Editing a minibinder against a Clostridioides NlpC/P60 family protein

Target, the NlpC/P60 family protein: AKCPGTKIDGKTYTVTDRGGAIGLKNGVYRIDILMSSEKECNDFGRRKGTIIIGDGTGYTNVTGKAGTVIAEAKKHLGKPYKWGGNGPSNFDCSGLMVYCFKKVNVNLPRTSRQQATKGKKVEKNNLQAGDLVFFHNPISHVGLYIGNGEFIEAPTTGKNVRISKLSSRKDFNTARRVL

Starting binder: QPRYFDQNGKELDERTRRDLRAIARRLARQRPNPETLLEMLHGAAQEGDLPNTSEASFRRAIAEVRAQ

Backbone model:
Amino acid sequence: AKCPGTKIDGKTYTVTDRGGAIGLKNGVYRIDILMSSEKECNDFGRRKGTIIIGDGTGYTNVTGKAGTVIAEAKKHLGKPYKWGGNGPSNFDCSGLMVYCFKKVNVNLPRTSRQQATKGKKVEKNNLQAGDLVFFHNPISHVGLYIGNGEFIEAPTTGKNVRISKLSSRKDFNTARRVL
Amino acid sequence: QPRYFDQNGKELDERTRRDLRAIARRLARQRPNPETLLEMLHGAAQEGDLPNTSEASFRRAIAEVRAQ
Repeated sequence: AKCPGTKIDGKTYTVTDRGGAIGLKNGVYRIDILMSSEKECNDFGRRKGTIIIGDGTGYTNVTGKAGTVIAEAKKHLGKPYKWGGNGPSNFDCSGLMVYCFKKVNVNLPRTSRQQATKGKKVEKNNLQAGDLVFFHNPISHVGLYIGNGEFIEAPTTGKNVRISKLSSRKDFNTARRVL
Repeated sequence: QPRYFDQNGKELDERTRRDLRAIARRLARQRPNPETLLEMLHGAAQEGDLPNTSEASFRRAIAEVRAQ
């Protein structure tokens, strides 16, 4: 099966990774797509780079630090947003990022505006799983991109940590890669 | 005229009320949809631009700015 929206076009996701069956070596990227299978794409000999994948279910998991952060964030889906929330019972938008990135020894600053100054800038069309995505002008919201046009966020008072589609936002500001 | 409250039900003082309306007006000029404007106000509070203001008060401020 195909990976919908996978940027595996090698390049995209790059050529840089592909661990064993999944082909990712540093887990720098997350695919909701991949692979739940790999034959074809991984093509055979070459997979080495790449595995592949296919399958209506065939998404591969992101590995490495990005995979660890995303797995941690997913544990908190459904937990309530709370102003000043630092986890683990509730979070605000940037507190969720601080909490999750600490699991991989990355100490983000506390507010979304400060977080937006860290790491390297990433253009929207080059997002990889694990990147931070920022919203509003001026910036006052942050989420964790998980691939396939989706991100995890603690959205706002009265709502819970959730997965949202980037395409539904008209207020994307910038993105940062800190992993 | 309109009363605004923090998350604990304490009424915001006059200066803070004026700041809330000014920020809401400035953000509204970006023409966000209503849900986005509410998120921007909550985000502004999280960043320290506004106090921790109740959702009902933010919604009231949004309604007032849109009526002007």

Every structure and outcome here comes from computation, and none has been measured in an assay.

1. Do the binder edits L27Q, G43L and A45I increase predicted binding, decrease it or leave it unchanged? Result: It decreases sharply, with no reliable complex predicted. Originally, binder A45 rests against target W83, while binder G43 grazes target S140. Larger side chains may not fit there, though L27Q could also contribute.

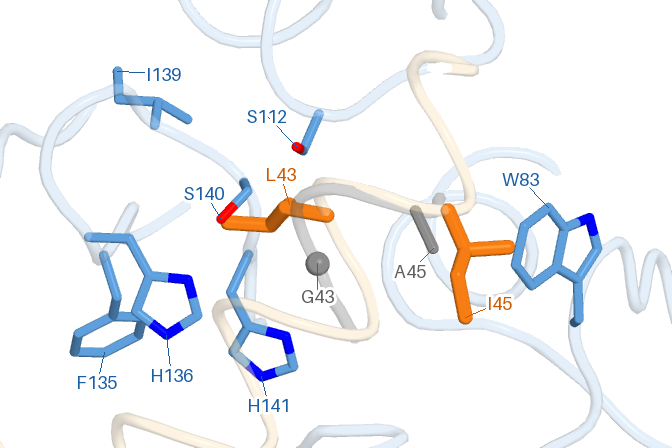
G43L and A45I overlaid on the earlier pose near target W83 and S140, with old side chains gray, new ones orange and target residues blue. In every panel, a dashed line is a polar contact in that particular model; the discussion ignores those that don't recur across predictions.

2. Do Q46L, E47M and P51S compromise predicted binding relative to the starting design? Result: Yes, severely, and the binder's placement becomes uncertain. Binder Q46 normally hydrogen-bonds to target Y81 and S94, and binder E47 to target S112. Nonpolar replacements probably forfeit these bonds.

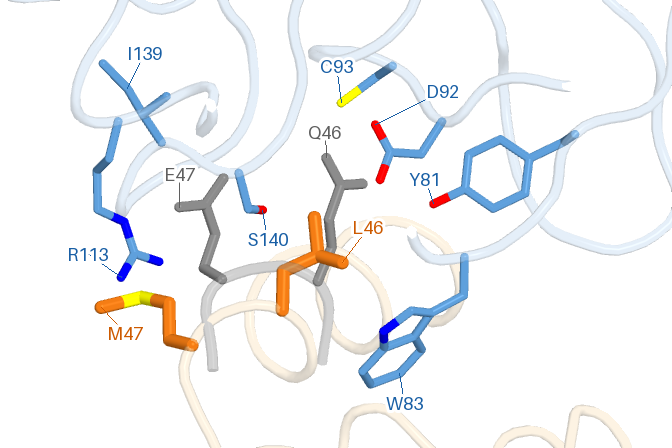
Q46L and E47M overlaid on the earlier pose near target Y81, D92 and R113.

3. If E39Y, E47R and T53N are introduced, does predicted binding go down? Result: Yes, it drops steeply, leaving no dependable pose. Tyrosine cannot keep binder E39's salt bridge to target R169, and E47R would put a positive charge beside target R113. Either could be costly.

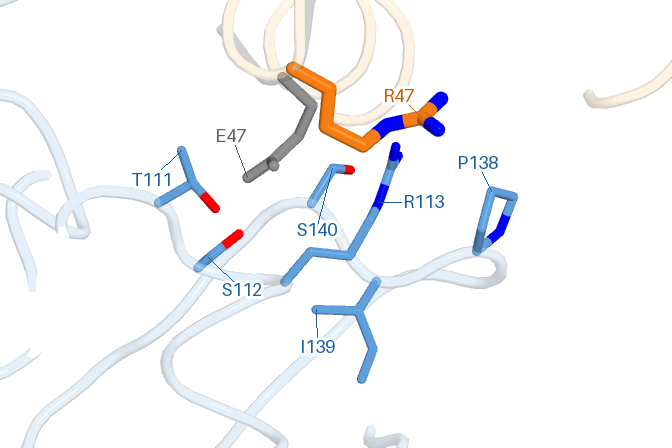
E47R overlaid on the earlier pose near target S112 and R113.

4. What is the predicted effect of T36D, E39Q and H42E on binding? Result: It increases, and all three edits carry forward. In the binder's second helix, D36 takes over the salt bridge to target R169. Neutral binder Q39 sheds a like-charge pairing with target D171, although the new aspartate acquires one, and hydrogen-bonds to target H136, H141, R169 and the P155 backbone. Binder E42 keeps histidine's hydrogen-bond partner, target T157, and adds target T156 and W83. The richer polar network plausibly explains the gain.

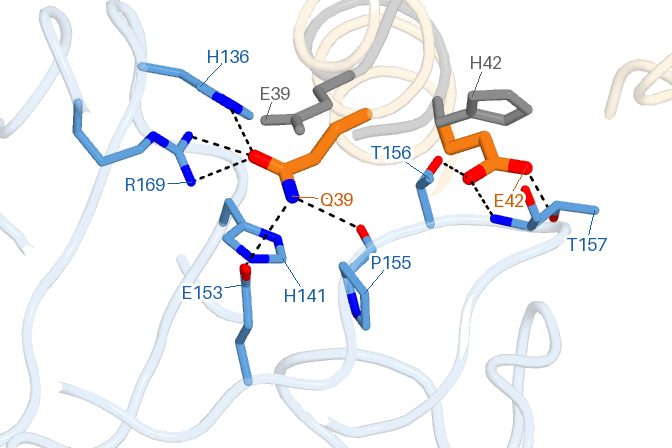
E39Q and H42E near target H136, H141, T156, T157 and R169.

5. Does P51R compromise predicted binding relative to the best design so far? Result: Yes, it does. This binder loop position goes from no stable contact to brushing target W83. Binder D49 loses its salt bridge to target R113, but other contacts form, so the cause is unclear.

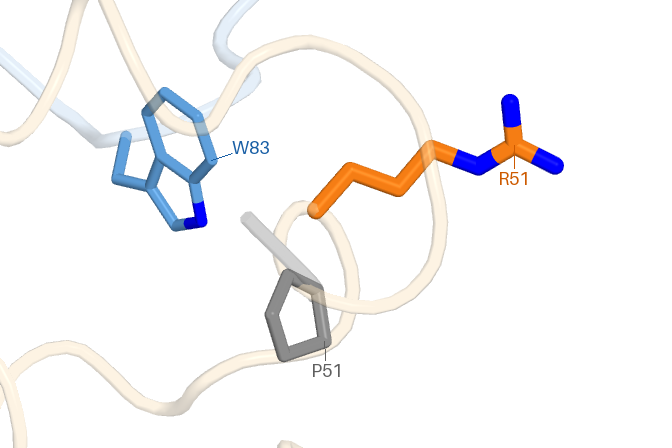
P51R near target W83, with the old binder overlaid on the new pose.

6. With Q30R, Q39M and E47D, does predicted binding fall? Result: Yes, a long way, and no convincing complex emerges. Methionine cannot reproduce binder Q39's hydrogen bonds, and aspartate may be too short to reach target T111 and S112 as binder E47 does. Binder Q30's bond to the target N137 backbone is also at stake.

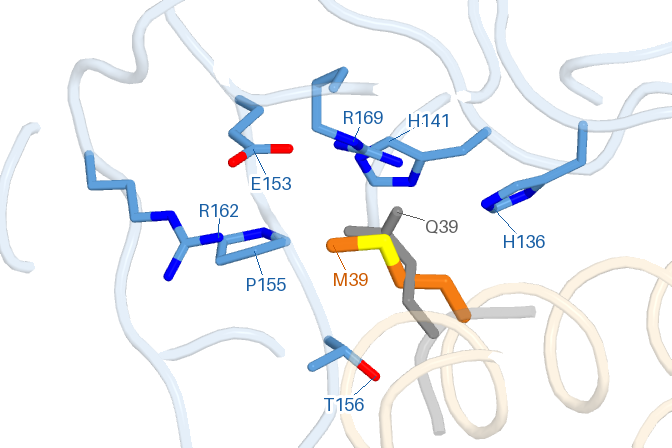
Q39M near target H136, H141 and R169.

7. Do Q30L, M40I and Q46L raise, lower or preserve predicted binding? Result: They lower it greatly. Binder I40 still lies against target H136, but the leucines give up hydrogen bonds to target D92 and the N137 backbone. Binder L46 does contact target W83 and T111, and no single edit can be blamed.

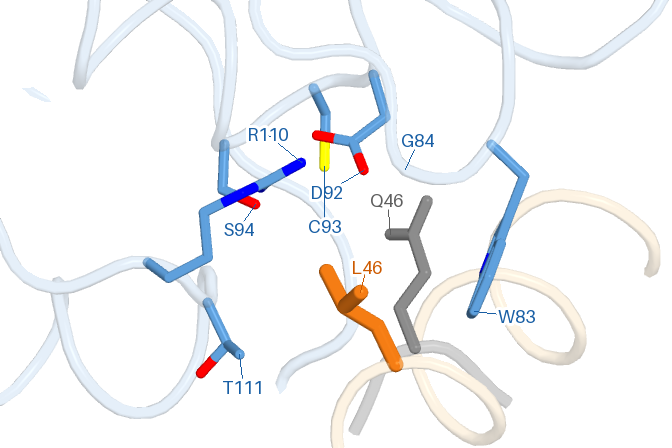
Q46L near target W83, D92 and T111.

8. Do A44E, Q46M and E55D weaken predicted binding? Result: No, they improve it, and all three are kept. Binder E44 forms a salt bridge to target R113, which alanine cannot offer. Binder M46 nestles against target W83 and T111, and binder D55 adds a hydrogen bond to target T157. The bonds to target D92 and N137 disappear here too, suggesting that neither is essential.

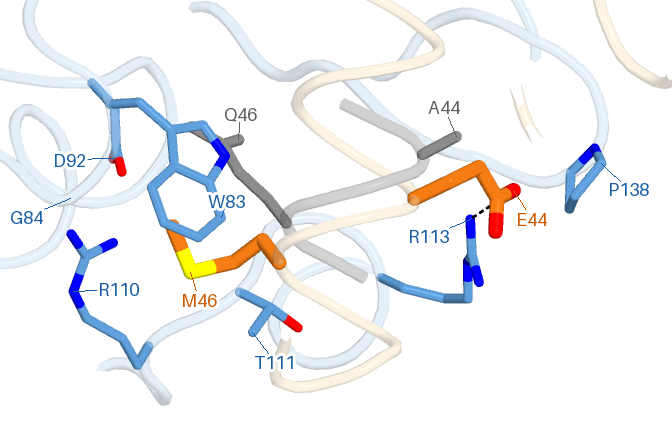
Q46M and A44E near target W83, T111 and R113.

9. If D36Y, E42V and M46L go in, does predicted binding go down? Result: Yes, heavily. Binder Y36 touches target R169 without the former salt bridge. Binder V42 retains only packing against target Y81, losing glutamate's hydrogen bonds to target Y81, T156 and T157. These polar losses probably matter.

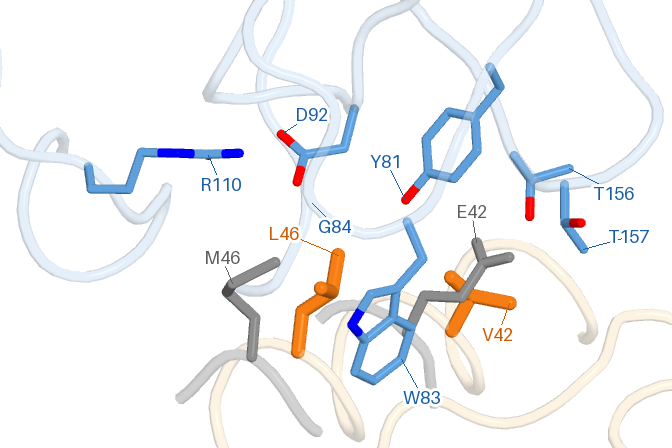
E42V and M46L near target Y81, W83 and T157.

10. How do G43D, M46V and L50N affect predicted binding? Result: It decreases greatly, and the binder cannot be placed reliably. Aspartate may crowd the spot where binder G43 approaches target S140, while short, branched valine may miss methionine's contacts with target W83 and T111.

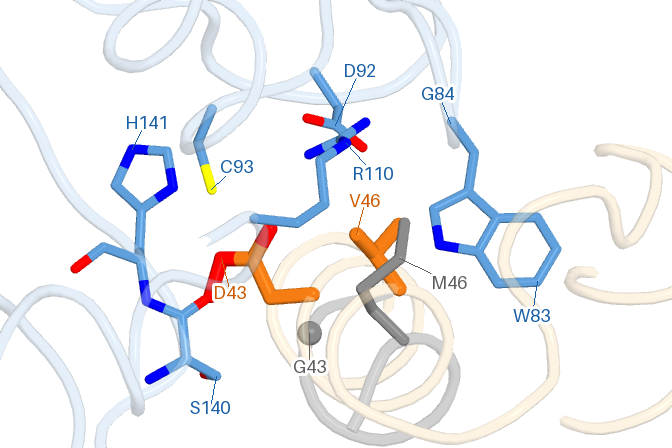
M46V and G43D near target W83, D92 and S140.

11. Do E35Y, E42Y and E47W compromise predicted binding? Result: Yes, severely, with no trustworthy pose. The binder's glutamates supply, respectively, a salt bridge to target R162, hydrogen bonds around target T157 and a hydrogen bond to target T111. Bulky aromatic rings seem poor substitutes at these polar sites.

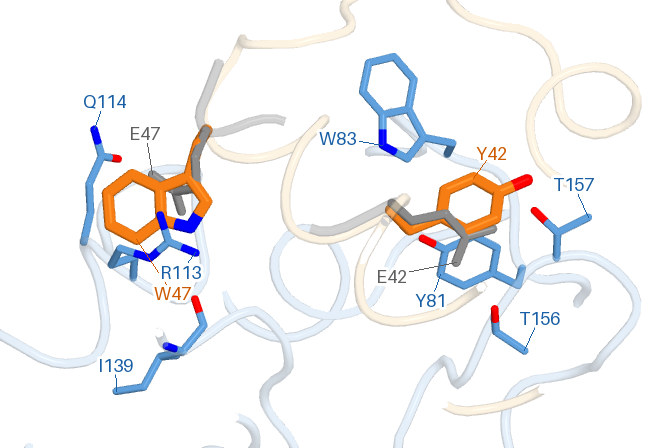
E42Y and E47W overlaid on the earlier pose near target Y81, R113 and T157.

12. Does predicted binding drop with D36N, E42S and P51Y? Result: Yes, steeply, and the complex becomes uncertain. Asparagine lacks the charge that pairs binder D36 with target R169. Serine is probably too short to span target Y81, T156 and T157 as binder E42 does.

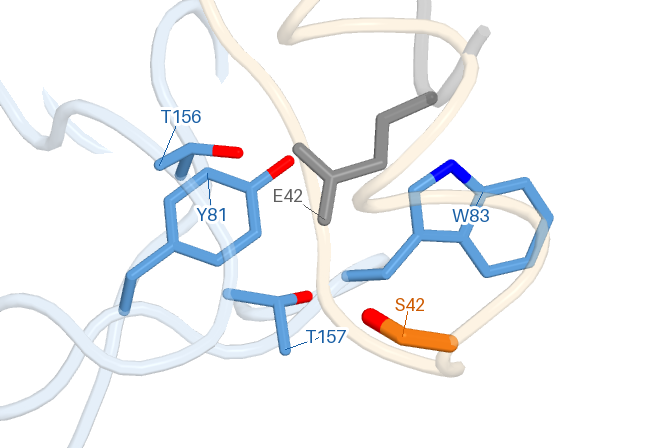
E42S overlaid on the earlier pose near target Y81, T156 and T157.

13. Is predicted binding increased, decreased or unchanged by A45G? Result: Greatly decreased, with no reliable placement. This lone edit removes the methyl group resting on target W83. Lost packing could be responsible, as could glycine's tendency to loosen a helix.

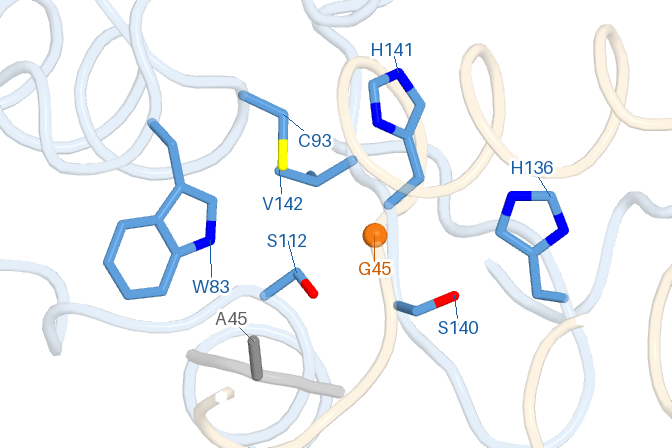
A45G overlaid on the earlier pose near target W83.

14. Does F58L compromise predicted binding relative to the best design so far? Result: Yes, badly. Leucine in the binder's third helix still meets target W83, but binder E42 loses its packing and backbone hydrogen bond with that tryptophan. The phenylalanine ring may help hold this arrangement together.

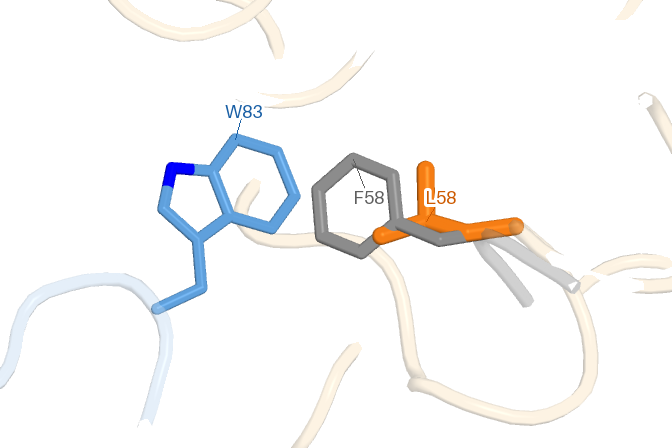
F58L beside target W83.

15. If E44K, M46L and T53K are introduced, does predicted binding go down? Result: Yes, sharply, leaving no credible pose. E44K reverses the charge that pairs with target R113, likely turning attraction into repulsion. The other edits, both near target W83, may add to the loss.

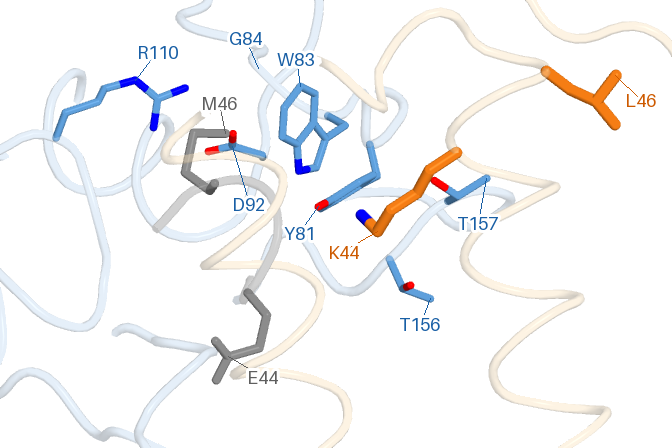
M46L and E44K overlaid on the earlier pose, with target W83, D92 and R110.

16. What does T53I do to predicted binding? Result: It increases it, and the edit is kept. Both side chains only skim target W83. Binder E35 switches its salt bridge from target R162 to K159, and binder D55 loses its hydrogen bond to target T157. These contacts do not clearly explain the gain.

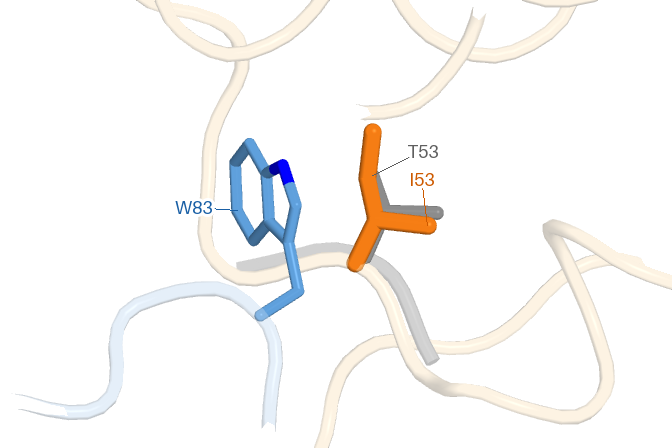
T53I beside target W83.

17. Do Q30R, P32S and P51R impair predicted binding? Result: Yes, by a wide margin. None of these positions has much target contact before or after. Binder E35 swings back to target R162 and binder D55 stops packing against target T157, but the size of the loss remains unexplained.

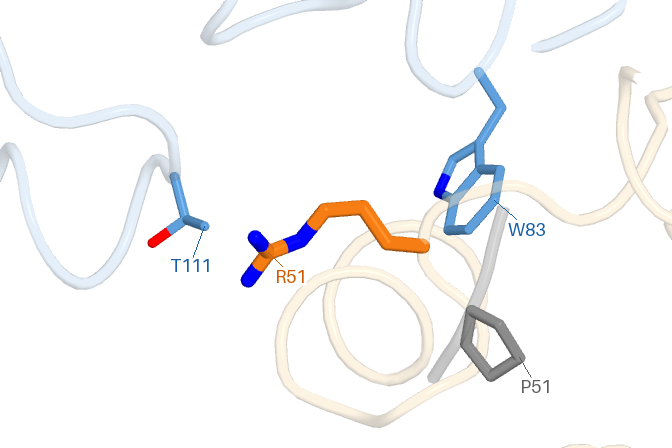
P51R near target W83 and T111, with the old binder overlaid on the new pose.

18. With D13S, R31T and P51R, does predicted binding fall? Result: No, it holds roughly steady, and the edits are not adopted. Binder positions 13 and 31 make no lasting target contact, and position 51 still only grazes target W83. The cost of P51R apparently depends on the surrounding sequence.

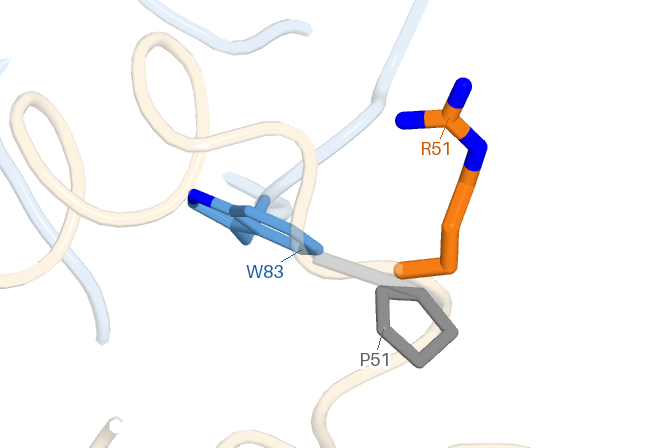
P51R beside target W83.

The best design overall is variant 16, carrying T36D, E39Q, H42E, A44E, Q46M, T53I and E55D. It has a confidently modelled interface and is predicted to bind far better than the start.

Final binder: QPRYFDQNGKELDERTRRDLRAIARRLARQRPNPEDLLQMLEGEAMEGDLPNISDASFRRAIAEVRAQ

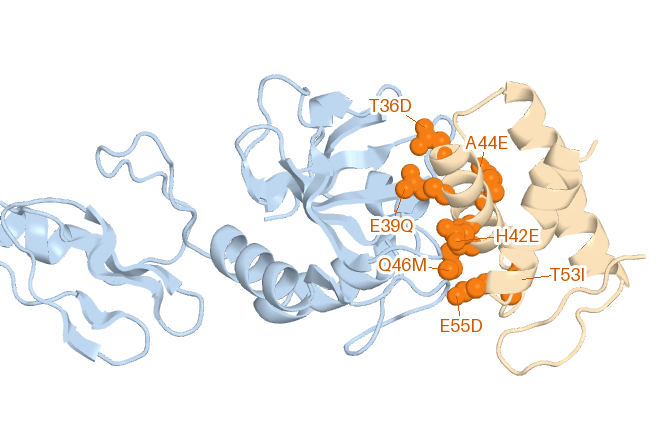
The final complex, with the target pale blue, the binder pale orange and side chains that differ from the start as orange spheres.

The predictions favor an interface carried by the binder's second helix. Its polar side chains need reach and hydrogen-bonding ability: Q39 for target H136, H141 and R169, E42 for target Y81, T156 and T157, and E47 for target T111 and the R113 backbone. Acidic binder E35 and E44 complement target K159 and R113. Around target W83, the preference is for nonpolar binder residues: small A45, flexible M46, aromatic F58 and, at the edge, I53. Of these preferences, only those at 45, 53 and 58 rest on single edits, and the others are inferred from contacts and combined edits.

The predictions argue against trimming binder A45 or F58. With less certainty, they also disfavor enlarging binder G43, putting leucine or valine at 46, replacing Q39, E42 or E47, and placing positive charge near target R113.